# A minibinder at the sheet edge of poly [ADP-ribose] polymerase

The surface we are looking at is the exposed edge of a beta sheet on poly [ADP-ribose] polymerase, together with the largely hydrophobic patch beside it. An 83-residue minibinder covers it with a strand, a helix and the loop that joins them. All structures and binding outcomes here are computer predictions, not measurements.

Here is the target: MEARLGRTNIEETLFHGTDEQTCDKINKFGFNRSFCGKNATAYGNGTYFAVNANYSARPQYAKPNAYGVRHMYLTKVLVGDYIRGNHGMITPPNKPSHPDQQYDCVVDNVNQPGIYVIFHDAQAYPEYLIKFQ

And here is the starting binder: MEFTKEELEKIFRKSPKVARKVVSQMRDYDLITLSPIPNKGENGDIVITLDFKNKKVYAGIKDSEEAQEVFEKQKKEFEEILN

This is the structural model for those sequences.
Amino acid sequence: MEARLGRTNIEETLFHGTDEQTCDKINKFGFNRSFCGKNATAYGNGTYFAVNANYSARPQYAKPNAYGVRHMYLTKVLVGDYIRGNHGMITPPNKPSHPDQQYDCVVDNVNQPGIYVIFHDAQAYPEYLIKFQ
Amino acid sequence: MEFTKEELEKIFRKSPKVARKVVSQMRDYDLITLSPIPNKGENGDIVITLDFKNKKVYAGIKDSEEAQEVFEKQKKEFEEILN
Repeated sequence: MEARLGRTNIEETLFHGTDEQTCDKINKFGFNRSFCGKNATAYGNGTYFAVNANYSARPQYAKPNAYGVRHMYLTKVLVGDYIRGNHGMITPPNKPSHPDQQYDCVVDNVNQPGIYVIFHDAQAYPEYLIKFQ
Repeated sequence: MEFTKEELEKIFRKSPKVARKVVSQMRDYDLITLSPIPNKGENGDIVITLDFKNKKVYAGIKDSEEAQEVFEKQKKEFEEILN
């Protein structure tokens, strides 16, 4: 990704809220679209990561367990080049000026991204699990 | 499984950066825990606790002098961020 882009600022540290059951899978296998992308579809059918913890901490994403404990990951995400996502996307679109290249992810707002959606499991690397109430 | 000194230093070297990001966005909670990934050991996970109410930082694994020494170097940085 860095060599293709010719630059070094291609990763972000982002938040991902999830339920307790999914944490066991992420800890063992890493992120996977089949079990991590169930809670949001507004910008496409990928795995959602947030710049702001408050978004990922919402109970619909970080569902409390029986003790009221919520779970959130700090994740290194290889974001690369991005464009605004749309409902129903299953892959990033091709770049207009390089039609044989896709964007690396999609976002909610290109000028000031708050949400990044990735479509390849190798783009996200969990670094810390956060537990909170 | 026990962690080597190099593994512990790698884990805790990242922790002040992580703590700063987490504190800036989550300080309204009373207490949170951070667990590095991957983190399984025979004696349990390494768990860093940020106690915002009492402004304390501590680790969940205490049975290794080497792990404790590495954590103590990082603890001061974490506590400075909280205080």

The binder's strand pairs with the sheet edge, its Thr33, Ser35 and Ile37 making backbone hydrogen bonds to target Lys131, Leu129 and Glu127. Its helix lies across target Phe15, Leu74 and Tyr128, and its loop reaches target Phe132. Each variant is built on the best design so far, which we call the parent sequence.

## The strand and the helix beside it

We begin with T33K and P38E, both in the strand. Predicted affinity is unaltered. Binder residue 33 holds target Lys131 through its backbone, which lysine can do as well as threonine, and residue 38 has no lasting contact as proline or glutamate. The starting design remains the parent sequence.

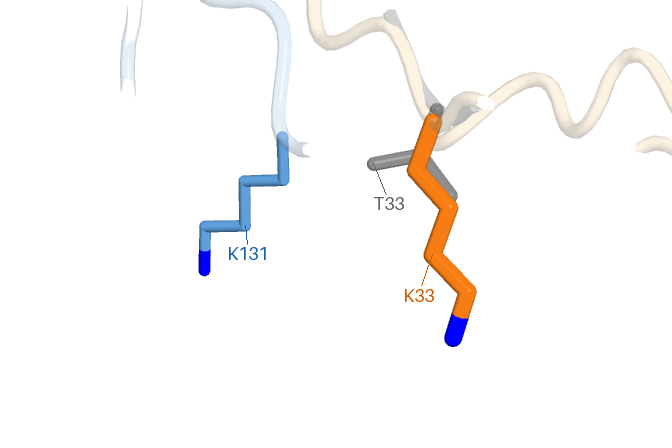
T33K beside target Lys131, with the old side chain in gray, the new one in orange and the target's residues in blue. Only one of the repeated predictions is pictured each time, with dashes for its possible hydrogen bonds; the text counts only contacts that most of the models share.

Next comes the K14L and Y29E variant: no gain and no loss in modelled binding, so we set it aside. Binder position 14 trades a salt bridge with target Glu127 for packing against Tyr128. Position 29 keeps target Phe132 but lets go of Gln133. Other helix contacts rearrange, and the exchanges may simply cancel.

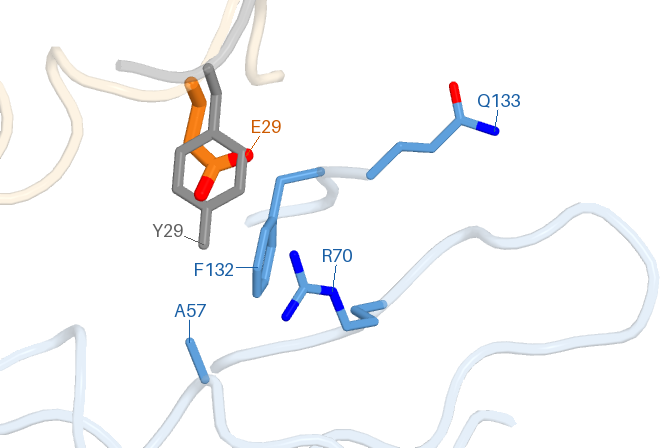
Y29E with target Ala57, Arg70, Phe132 and Gln133.

With I11Y and S35Y, the computed interface is likely equal to that of the parent sequence, which stays. Binder Tyr35 keeps the backbone bond to target Leu129 and also leans on Lys131, while binder positions 11 and 15 lose their hydrogen bonds to target Tyr128. Either those bonds matter little, or the new packing compensates.

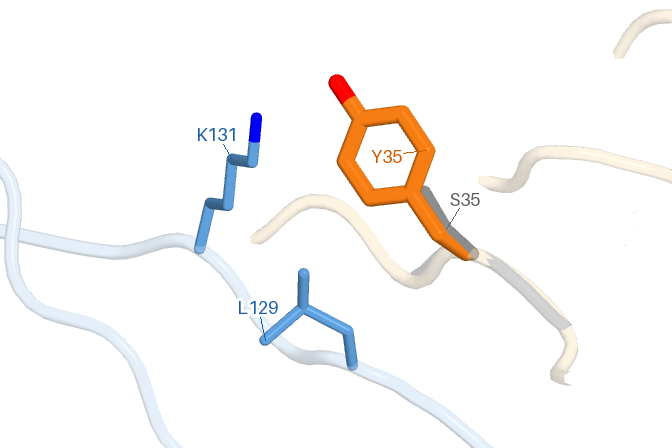
S35Y with target Leu129 and Lys131.

Now take Q25H with L34A. Predicted affinity is compromised, and we discard the pair. Binder Gln25 hydrogen-bonds to the backbone of target Val51 and Ala53, whereas histidine retains only the contact with Phe15. Binder Leu34 covers target Tyr128 and Ile130, which the small alanine hardly reaches. Lost hydrogen bonds and lost hydrophobic burial are both plausible causes, and we cannot separate them.

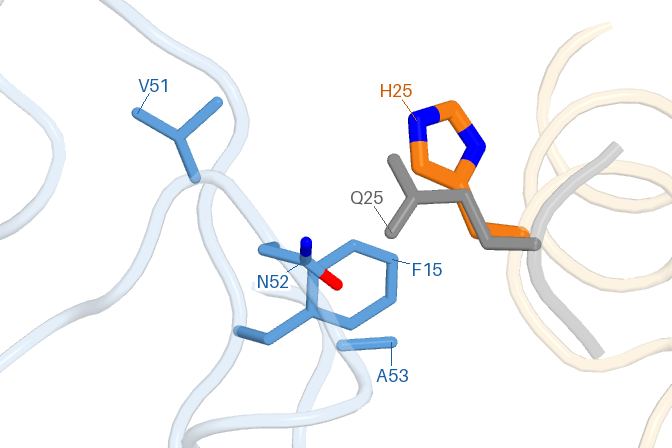
Q25H with target Phe15, Val51, Asn52 and Ala53.

The L34M and I37V variant is expected to bind no better and no worse, and is not kept. Binder Met34 still rests on target Tyr128, though it leaves Ile130. Binder Val37 preserves the backbone bond to target Glu127 and the packing around Tyr73 and Pro126, adding Leu129. Both sites seem to accept a similar hydrophobic residue.

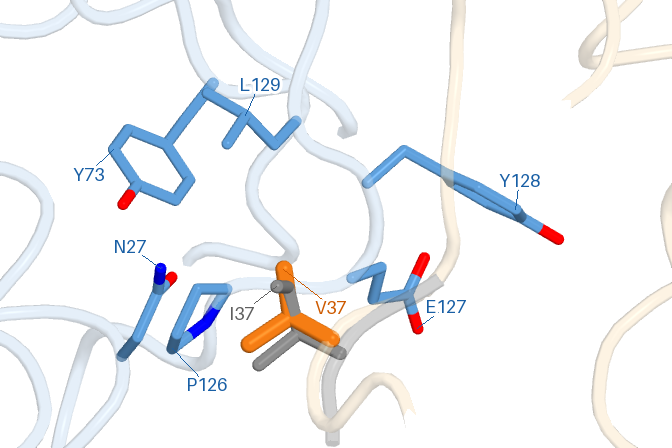
I37V among target Tyr73, Pro126, Glu127, Tyr128 and Leu129.

For I11F with L34R, the predicted interface is far worse than that of the parent sequence, so both are rejected. The binder cannot be placed reliably, leaving no new contacts to inspect. Arginine would bring a charge to where leucine meets target Tyr128 and Ile130, which could be costly, but the phenylalanine may contribute too.

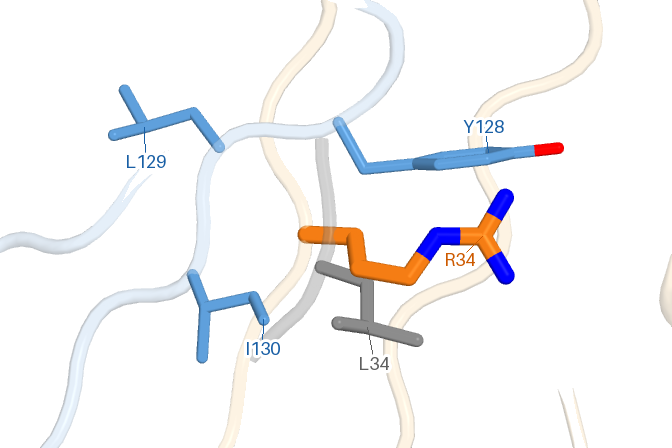
L34R with target Tyr128, Leu129 and Ile130.

Then we have V18F and Q25W, both on the helix. Predicted affinity is severely compromised, and the parent sequence stands. There, binder Val18 sits against target Leu74 and Tyr128, and binder Gln25 bonds to the target backbone. Large aromatic rings may crowd this face, although without a trustworthy structure of the variant that remains a guess.

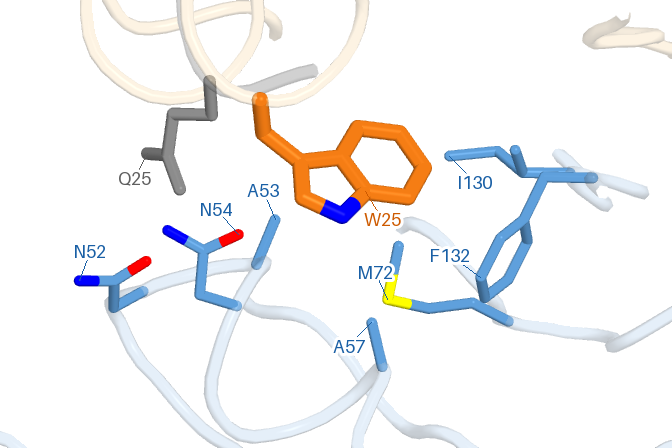
Q25W with target Asn52, Ala53, Asn54, Ala57, Met72, Ile130 and Phe132.

## Along the sheet edge

The T33K and P36I variant is a keeper, predicted to bind the target better. The binder shifts: its residue 33 now pairs with target Gln133 instead of Lys131, two residues along the edge. Binder Ile36 lies against target Tyr128, as the proline did. Binder Val22, Met26 and Tyr29 gain contacts with target Phe15, Ala57 and Asn54, respectively, while binder Lys21 and Gln25 give up some of theirs.

Why might this help? Proline lacks a backbone NH and fits strands poorly, whereas isoleucine favors them. T33K also brought no gain alongside P38E. Still, neither substitution is tested alone, so the credit goes to the pair, and both enter the parent sequence.

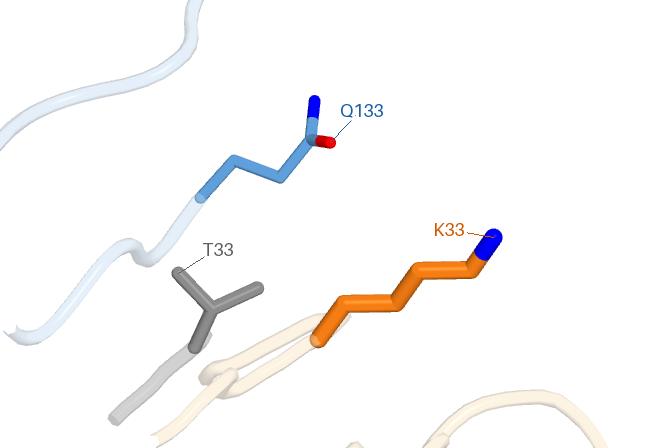
T33K beside target Gln133, with the old binder laid onto the new pose.

On this background, S15M with L34I gives a modelled interface likely equal to that of the parent sequence, and we leave it behind. The binder moves again, and both positions go from glancing contact to packing against target Tyr128. Among other exchanges, however, binder Lys14 loses its salt bridge to target Glu127 and binder Val18 leaves target Leu74, perhaps offsetting the gain.

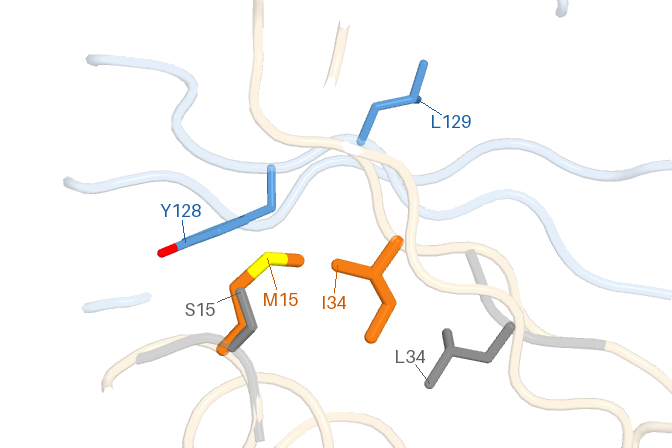
L34I and S15M near target Tyr128 and Leu129, with the old binder laid onto the new pose.

Just past the strand comes a single substitution, N39L. Predicted affinity is improved. Binder Asn39 offers only a backbone hydrogen bond to target Glu127. Leucine keeps it and settles against target Tyr73 and the stretch from Pro126 to Leu129, much the same site that binder Ile37 filled at the start.

Burying a hydrophobic side chain there probably explains the gain. Elsewhere, binder Ile36 picks up target Ile130, and binder Tyr29 loses a hydrogen bond to target Asn54. We carry N39L forward.

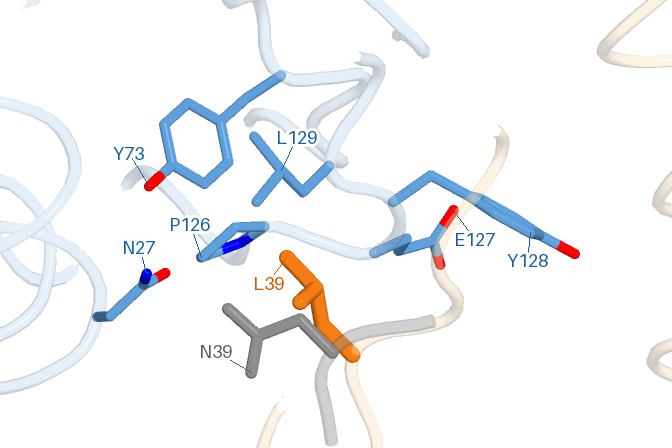
N39L among target Tyr73, Pro126, Glu127, Tyr128 and Leu129.

## The connecting loop and its flanks

The P16K and D28E variant is computed to bind better, and becomes the parent sequence. In the binder's loop, Asp28 has no persistent partner, but glutamate, one methylene longer, reaches target Asn54 with a hydrogen bond. Binder position 16 stays out of steady contact, though replacing proline could stabilize the helix. Either substitution, or both, may be responsible.

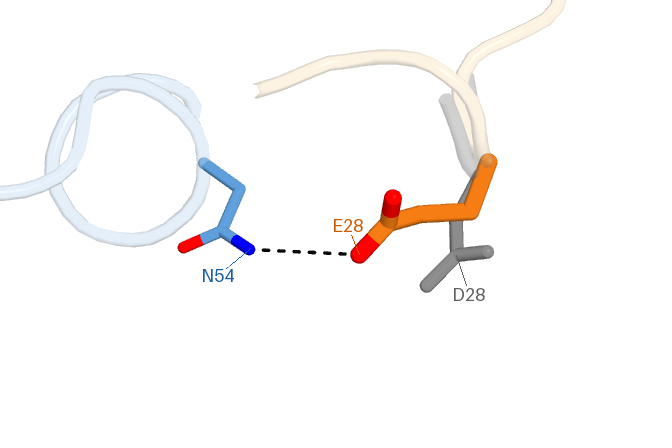
D28E beside target Asn54.

With K21M and Y29K, the predicted interface is likely on a par with that of the parent sequence, so neither is adopted. Binder Met21 adds target Leu74 to the existing contact with Phe15. Binder Lys29 gives up the tyrosine's hold on target Asn54 and Ala57, while binder Glu28 finds a salt bridge with target Arg70. Gains and losses appear to balance.

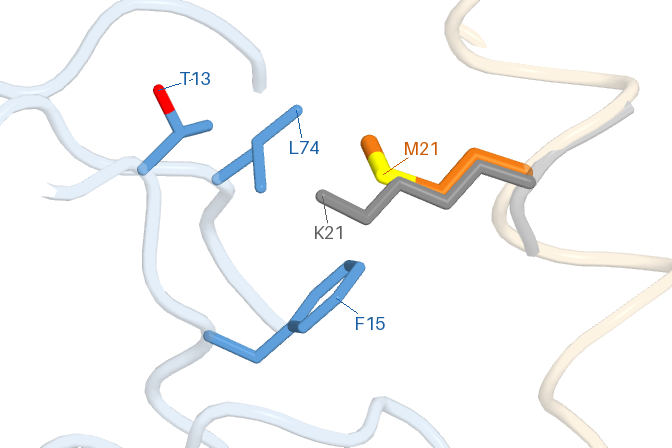
K21M with target Thr13, Phe15 and Leu74.

What about M26L alone? Expected affinity is unaltered. Leucine covers target Ala53, Ala57 and Phe132 just as methionine does, and also touches Asn54. This patch seems content with either medium-sized hydrophobic side chain, and methionine stays.

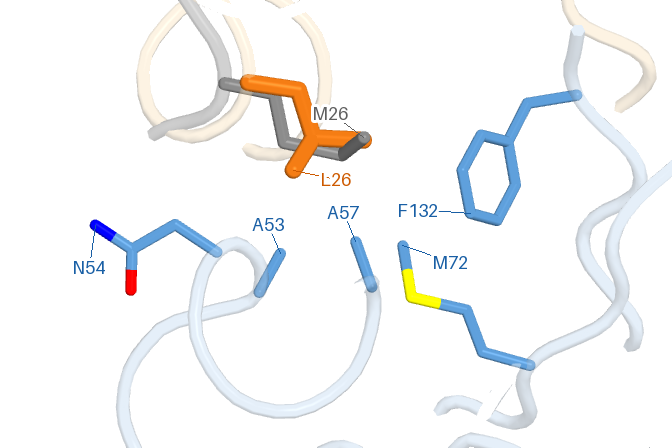
M26L among target Ala53, Asn54, Ala57, Met72 and Phe132.

The Q25M and I32Q variant brings neither gain nor loss in predicted binding, and we pass over it. Binder Met25 cannot make glutamine's hydrogen bond to target Ala53, but it fits against Phe15, Asn52 and Ala53, so a flexible chain may make up the difference by packing. Binder position 32 keeps its backbone pairing with target Gln133 despite turning polar.

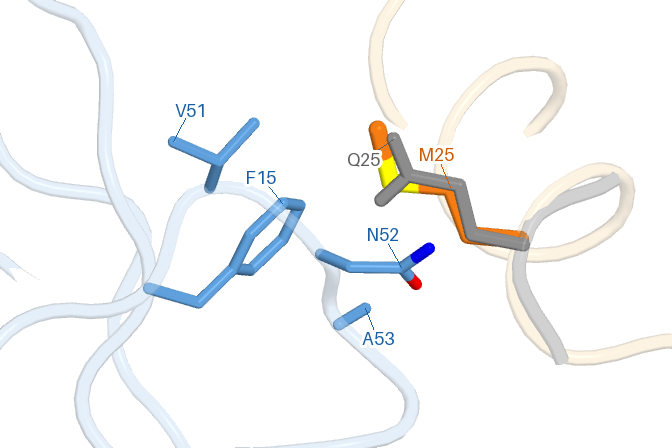
Q25M with target Phe15, Val51, Asn52 and Ala53.

For K21N, the computed interface likely matches that of the parent sequence. Binder Lys21 lies against target Phe15, which the shorter asparagine only grazes. Because this substitution stands alone, we can infer that the contact contributes little. Lysine remains.

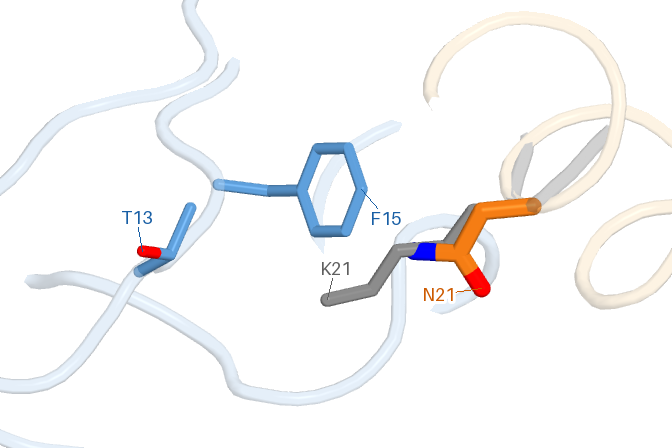
K21N with target Thr13 and Phe15.

Back in the loop, we have Y29Q and L31N. Modelled affinity is unchanged, and so is the parent sequence. Binder position 29 releases target Asn54 and Ala57, and position 31 comes off target Phe132. A new salt bridge between binder Asp30 and target Arg70 may compensate, though the contacts do not fully explain why so much packing can be spared.

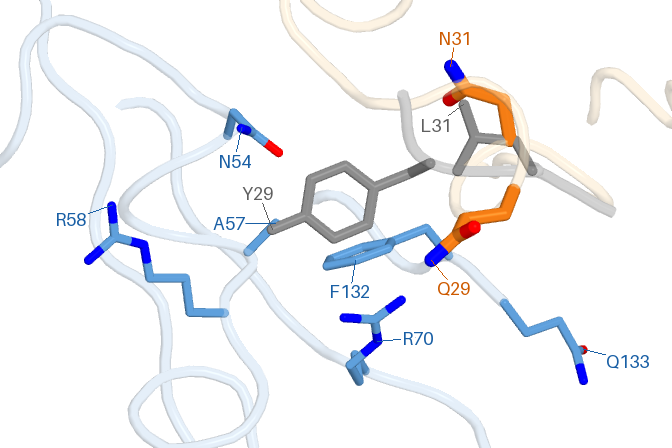
Y29Q and L31N with target Asn54, Ala57, Arg58, Arg70, Phe132 and Gln133.

On the strand, the L34V and I36V variant is predicted to bind about as well as before, and is not taken up. Binder position 34 only brushes the target with either residue. Binder Val36 loses the close fit against target Tyr128 and Ile130, while binder Val22 moves from target Met72 to Ile130. Valine also favors strands, so backbone shape may matter more at position 36 than bulk does.

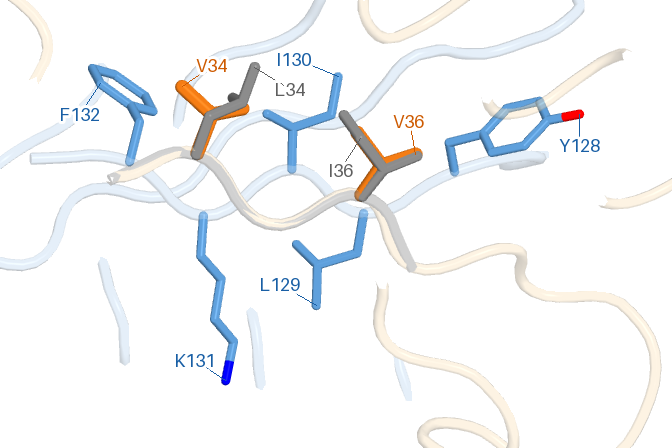
I36V and L34V along target Tyr128 to Phe132.

## The whole interface

The best design overall carries P16K, D28E, T33K, P36I and N39L. It is predicted to bind far better than the starting design, and its interface is modelled with confidence.

Here is its sequence: MEFTKEELEKIFRKSKKVARKVVSQMREYDLIKLSIIPLKGENGDIVITLDFKNKKVYAGIKDSEEAQEVFEKQKKEFEEILN

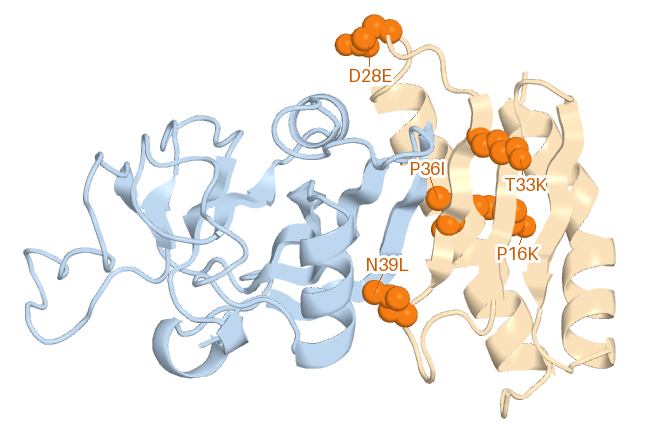
The whole final complex, with the target in pale blue, the binder in pale orange and the side chains that differ from the start as orange spheres.

So what does this target want? The predictions favor a binder strand that extends its sheet, with backbone bonds from binder residues 32 and 33 to target Gln133, and from 35, 37 and 39 to target Lys131, Leu129 and Glu127. They favor a strand-forming isoleucine or valine at binder position 36, seen here together with Lys33. The clearest single preference is leucine at 39, filling the site beside target Tyr73 and Pro126.

On the neighboring patch, the favored binder has compact hydrophobic residues at 18 and 22, a flexible glutamine or methionine at 25, and methionine or leucine at 26. Glutamate at 28 reaches target Asn54 and is favored in combination with lysine at 16. Binder positions 21, 29, 31 and 32 appear more forgiving.

The warnings all come from paired substitutions made before the strand shifted. The predictions disfavor histidine at 25 with alanine at 34. Much more strongly, they disfavor bulky aromatics at both 18 and 25, and arginine at 34 with phenylalanine at 11. The likely lesson is to keep the target's hydrophobic patch covered, without crowding it or burying a charge against it.